Client: The target is the bacterial non-specific DNA-binding protein Dps: MTTKNLIGLDKVASEAISVELNKLLANYQVLYMNTRGYHWNIKGEQFFELHVKFEEIYTDLQTKVDELAERILTVGHTPDHSFSRYLEQSEIKEHIQAYRGKECVSGLVEGFSILVKHQRSILEMAGESNDEGTAALMGDYIREQEKLLWMLNAYLH

The starting minibinder is: DDDDDEVVARVFRFVLKRLKRNPGRSSLVVLRRFVEILQRHYPPSSNETIDKLLKRAEKLLKSGNVADIEEVIKILEEVVEILQ

The two are predicted to dock like this:
Amino acid sequence: MTTKNLIGLDKVASEAISVELNKLLANYQVLYMNTRGYHWNIKGEQFFELHVKFEEIYTDLQTKVDELAERILTVGHTPDHSFSRYLEQSEIKEHIQAYRGKECVSGLVEGFSILVKHQRSILEMAGESNDEGTAALMGDYIREQEKLLWMLNAYLH
Amino acid sequence: DDDDDEVVARVFRFVLKRLKRNPGRSSLVVLRRFVEILQRHYPPSSNETIDKLLKRAEKLLKSGNVADIEEVIKILEEVVEILQ
Repeated sequence: MTTKNLIGLDKVASEAISVELNKLLANYQVLYMNTRGYHWNIKGEQFFELHVKFEEIYTDLQTKVDELAERILTVGHTPDHSFSRYLEQSEIKEHIQAYRGKECVSGLVEGFSILVKHQRSILEMAGESNDEGTAALMGDYIREQEKLLWMLNAYLH
Repeated sequence: DDDDDEVVARVFRFVLKRLKRNPGRSSLVVLRRFVEILQRHYPPSSNETIDKLLKRAEKLLKSGNVADIEEVIKILEEVVEILQ
């Protein structure tokens, strides 16, 4: 009986990690759509800067959605591909009718705080099963998003 | 195998600890999937005690009641203790 998957990781542990990666994917998808909404609907002070920044953020989120989906596939499982499942699993709430910079940026701080917290949990979980690939991916996202949180917070204060 | 069970126990212990800190609607989906994983890996013939525990957790999860999350986590912690 083979206990290791294609990439040499424990099959049971990898499946548990894929469940957590799918929940993270759901959070990414909701934050991505919220951020596109911010980009479309932003009005008022600093419109040009915020319009560009929000596009930059959701473009990066879109790239990471694909990376997460492909990591799920790499560890041997199927990424969720249903809006209803994303809404069911996401801790990040849909954020509609946000039209002003502070509203939108506050939503991003809340969303990225959820992502960083969840990614730390997955990183530790991956460490328990020697899944250095997942841990490294989480570490890269955490580092980038902590820096982003500092910048978003600087805007709010 | 003992090494395999130990890795499984470490991973599940860690994630159950995190789920206890902030239980919510999304935890039900994760817990349901975890029970399914463990049932596949530990069929009834492998451990009768684990099988009974997992069946009880599965029954609690069918209701979709957020109030049952704490009990399901306790059941899965007991499974993890057996695997150590």

Consultant: Structures and outcomes alike are computed, not measured, with each effect inferred by comparing modelled interfaces.

Client: What does R10->Y + V30->W do to the binder?

Consultant: R10 forms a salt bridge and a backbone hydrogen bond with target E128, while V30 rests on target V19. The candidate is far inferior by the score. Y10 keeps only packing against E128, and W30 reaches target K23, whose hydrogen bond to binder S26 disappears. Lost charge pairing or added bulk could be responsible.

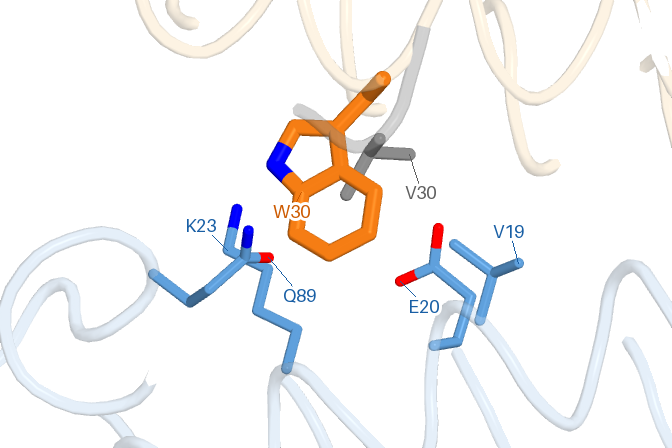
V30->W near target V19, E20, K23 and Q89, with the old side chain gray, the new one orange and target residues blue. Here and below, any dashes link polar atoms that lie close in one sampled model; the text follows the consensus of the predictions, so the two can differ.

Client: And S46->V?

Consultant: S46 sits in a loop with no lasting target contact. The change is predicted to be beneficial, making this the incumbent. V46 also stays off the target, although binder R18 gains a salt bridge to target E91. Any effect is presumably indirect.

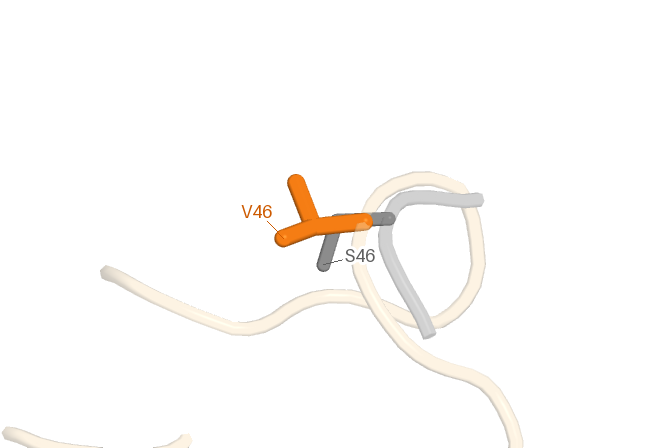
S46->V, with no target residue close enough to draw.

Client: What about V15->Y + R18->S?

Consultant: In helix 1, V15 lies against target E20 and M125, and R18 pairs with target E20 and E91. This candidate underperforms badly in silico. Y15 adds a hydrogen bond to E20, but S18 only grazes target S121. Losing the salt bridges may matter, as may tyrosine's size.

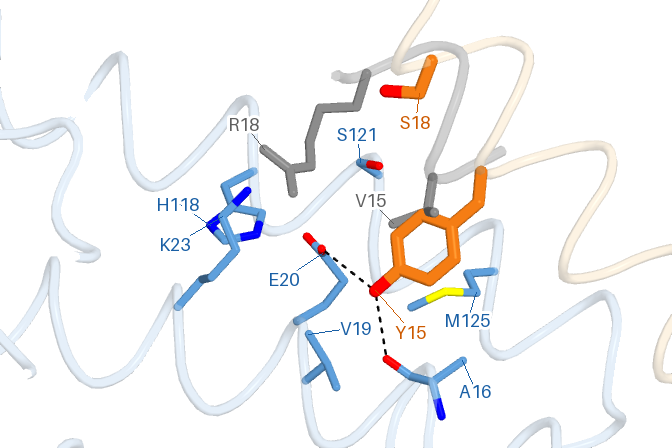
V15->Y + R18->S near target E20, K23, H118, S121 and M125.

Client: How does V15->I fare?

Consultant: It enlarges that same valine beside target E20 and M125, and is predicted to be strongly deleterious. I15 keeps M125 but loses E20, and binder R18 parts from target E91. With these neighbours, the extra methyl group may disturb how the helix sits.

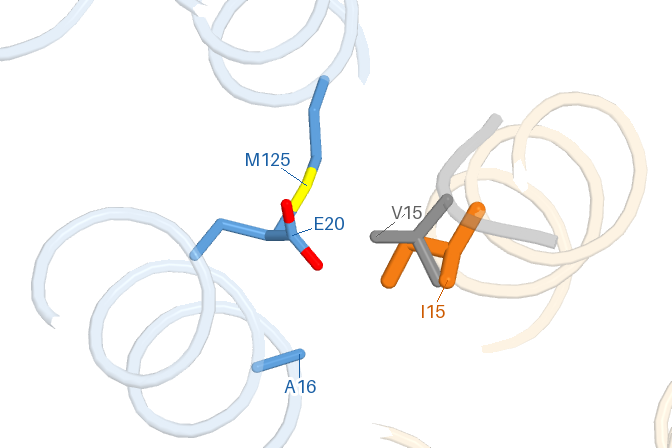
V15->I near target A16, E20 and M125.

Client: What happens with V7->I + S26->T?

Consultant: V7 touches target D10 and S129. S26, in helix 2, meets target Q89 and shares a backbone hydrogen bond with target K23. The pair is superior by the score and is carried forward. I7 keeps only S129, while T26 retains both partners and adds target S90. Threonine's methyl may improve the fit against that loop, but neither change is isolated.

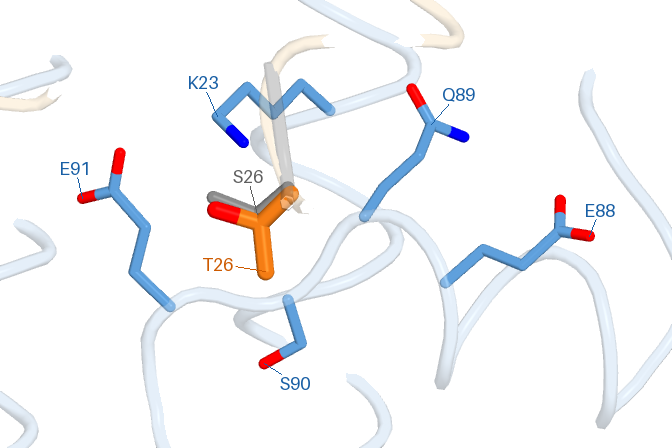
S26->T near target K23, Q89 and S90.

Client: And F12->V?

Consultant: F12 covers target A16. The candidate falls far below the incumbent by the score. Valine makes no lasting contact, and binder V11 and V15 both leave target M125. A small alanine probably needs a longer hydrophobic partner to reach it.

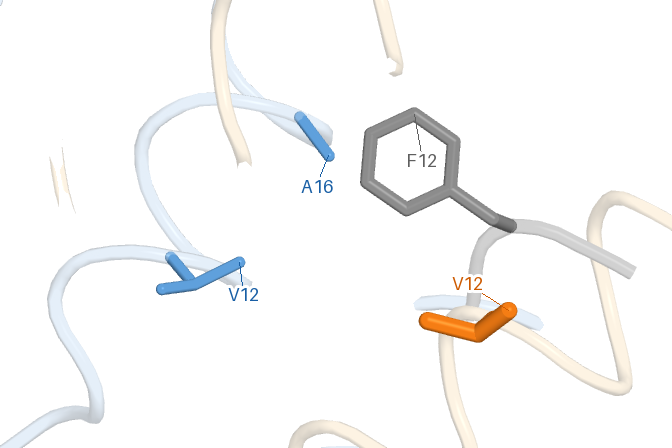
Binder F12->V near target V12 and A16.

Client: What does H41->L do?

Consultant: H41, in helix 2, leans on target V12. The prediction is strongly deleterious. Leucine still touches V12, but binder I7 and R10 lose packing against target S129 and E128. A flat ring may suit this spot, though the local contacts don't explain so large a drop.

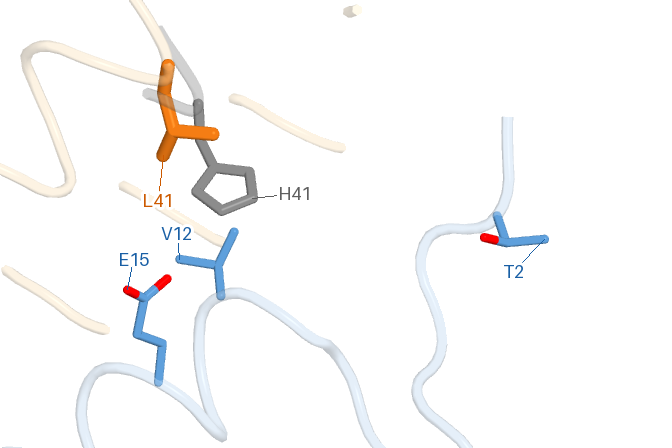
H41->L near target V12 and E15.

Client: How about F12->L + V15->P + R18->K?

Consultant: F12 meets target A16, V15 meets target E20 and M125, and R18 engages target E20, K23, E91 and H118. Together the changes are predicted to be neutral, so the incumbent stays. L12 just brushes A16, P15 keeps both partners, and K18 holds E91 and H118. Retaining a positive charge may help, although proline usually strains a helix and the contacts don't show why it is tolerated.

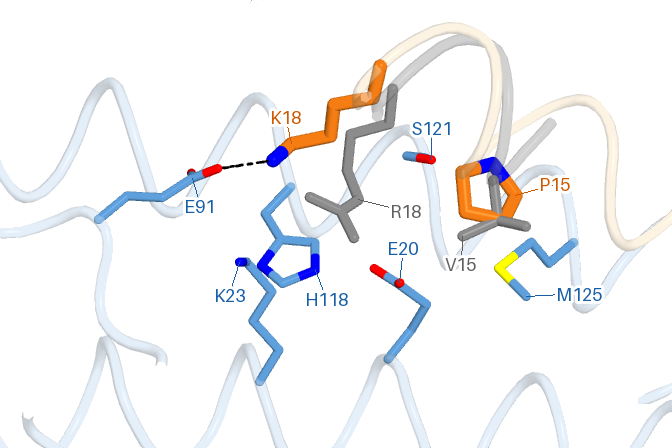
V15->P + R18->K near target E20, E91, H118 and M125.

Client: And R18->S alone?

Consultant: R18 bridges target E20 and E91 and hydrogen-bonds to target H118. The candidate underperforms in silico. Serine only skims target S121, and binder N22 loses its hydrogen bond to E91. This acidic site likely favors a long, positive side chain.

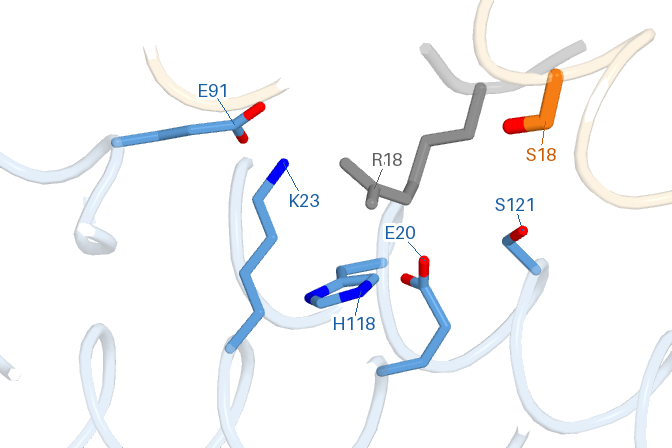
R18->S near target E20, E91, H118 and S121.

Client: What about V15->I + T26->S + L83->I?

Consultant: V15 contacts target E20 and M125, T26 contacts target K23, Q89 and S90, and L83 in helix 4 has no regular target partner. The result is inferior by the score. I15 again loses E20, S26 gives up S90 while adding a hydrogen bond to K23, and I83 stays clear. Either packing loss could contribute.

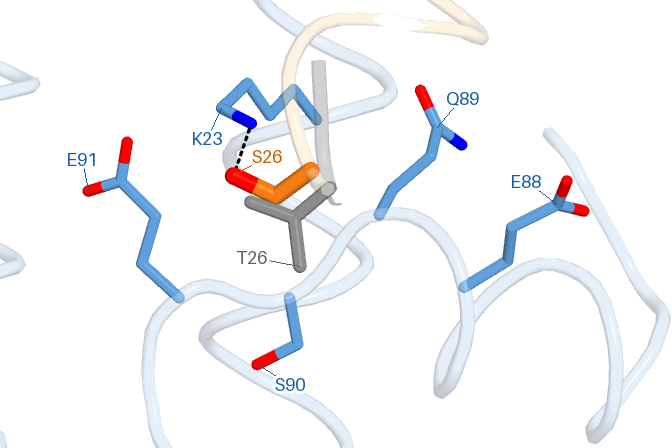
T26->S near target K23, Q89 and S90.

Client: How does F14->Y + R18->K + F34->G fare?

Consultant: F14 lies on target E124 and E128, R18 pairs with target E20 and E91, and F34 spans target A16, V19 and E20. The combination is predicted to be highly deleterious, and the binder shifts position. Y14 hydrogen-bonds to target S121 and E124, but K18 forms no salt bridge and G34 loses touch with the target. Lysine was tolerated in another combination, so stripping away F34's ring is a plausible, unproven cause.

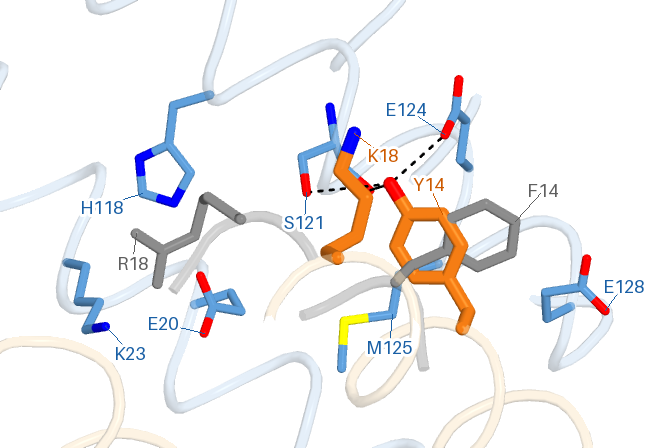
F14->Y + R18->K near target E20, S121, E124 and M125.

Client: And I7->H + V11->T?

Consultant: I7 touches target S129, and V11 touches target M125. In silico, the candidate underperforms by a wide margin. H7 makes only glancing contact with target D10, T11 meets target A13 and M125, and binder R18 and N22 let go of target E91. More polar side chains may fit this stretch poorly.

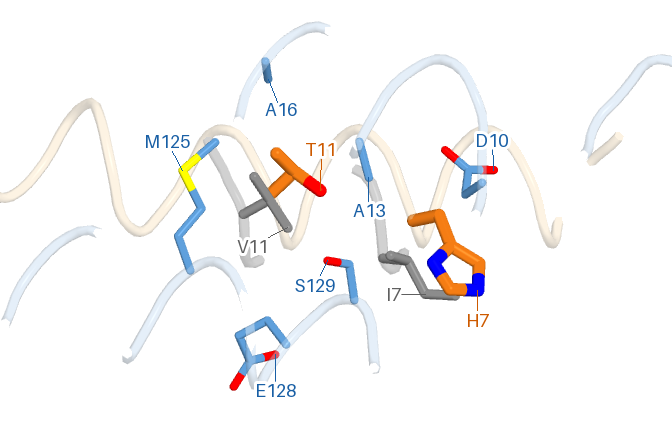
I7->H + V11->T near target D10, A13, M125 and S129.

Client: What does F14->L + V15->I + H41->Y do?

Consultant: F14 rests on target E124 and E128, V15 on target E20 and M125, and H41 on target V12. The candidate outperforms in silico and becomes the incumbent. L14 trades E128 for M125, I15 keeps both partners this time, and Y41 extends to target K11. Binder R18 also gains packing against E20 and M125. The smaller L14 may leave room for isoleucine, or tyrosine may supply the gain; the three cannot be separated.

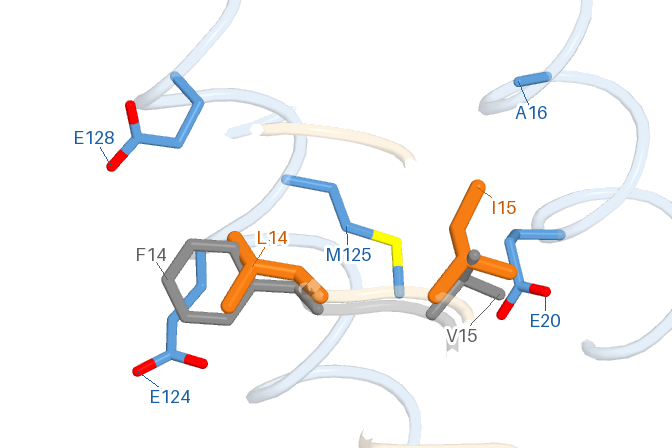
F14->L + V15->I near target E20, E124, M125 and E128.

Client: How about V30->A + R33->N?

Consultant: Both cover target V19; V30 also meets target K23, and R33 forms a salt bridge with target D80. By the score, the candidate is far inferior. The shorter side chains hardly reach the target, and binder R18 loses its bridge to target E20. Uncovering V19 and dropping the charge pairs probably contribute.

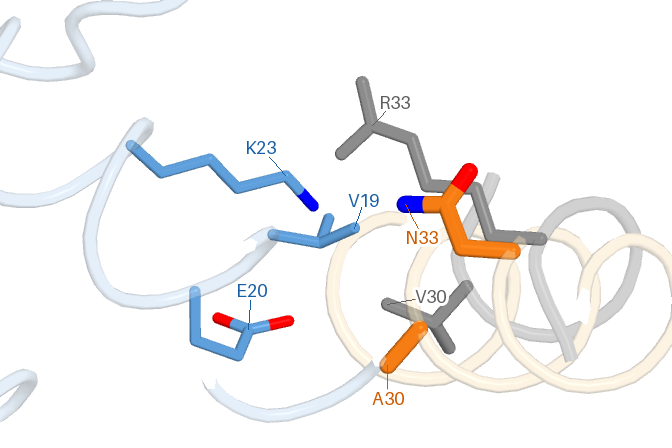
V30->A + R33->N near target V19, E20 and K23, with the old binder overlaid on the new pose.

Client: And R10->L + F12->Y?

Consultant: R10 pairs with target E128, and F12 covers target A16. The changes are predicted to be severely deleterious. The binder cannot be placed reliably, so no new contacts can be read. Removing the charge or putting a hydroxyl by a nonpolar patch might be the cause.

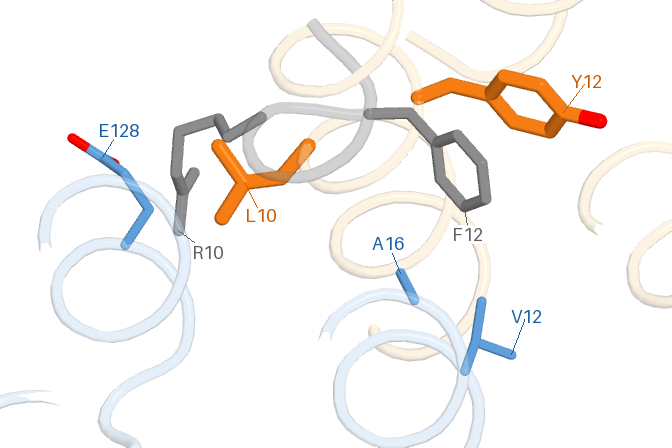
R10->L + F12->Y near target V12, A16 and E128.

Client: Which design is best overall?

Consultant: The one carrying V7->I + F14->L + V15->I + S26->T + H41->Y + S46->V, which is far superior to the start by the score and has a confidently predicted interface: DDDDDEIVARVFRLILKRLKRNPGRTSLVVLRRFVEILQRYYPPSVNETIDKLLKRAEKLLKSGNVADIEEVIKILEEVVEILQ

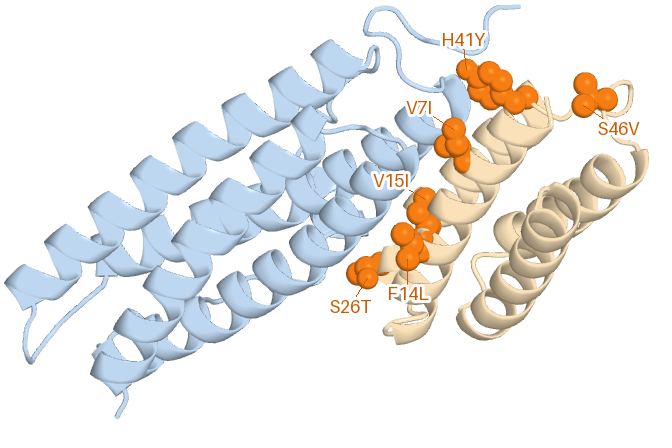
The final complex, with the target pale blue, the binder pale orange and side chains that differ from the start as orange spheres.

Client: So what does Dps want from a binder?

Consultant: The predictions favor two helices laying hydrophobic side chains over the target: binder F12 and F34 on A16, V30 and F34 on V19, and L14 and I15 on M125. Isoleucine at 15 depends on its context. At the edges, the best design places I7 by target S129, T26 by target Q89 and S90, and the Y41 ring on target K11 and V12.

They also favor long, positive side chains facing the target's acids: binder R18 at E20 and E91, and, less directly supported, R10 at E128 and R33 at D80. Single changes argue against valine at binder position 12, serine at 18 and leucine at 41. Combined changes suggest avoiding an uncharged residue at 10, polar ones at 7 and 11, a much larger or smaller one at 30, and short ones at 33 and 34.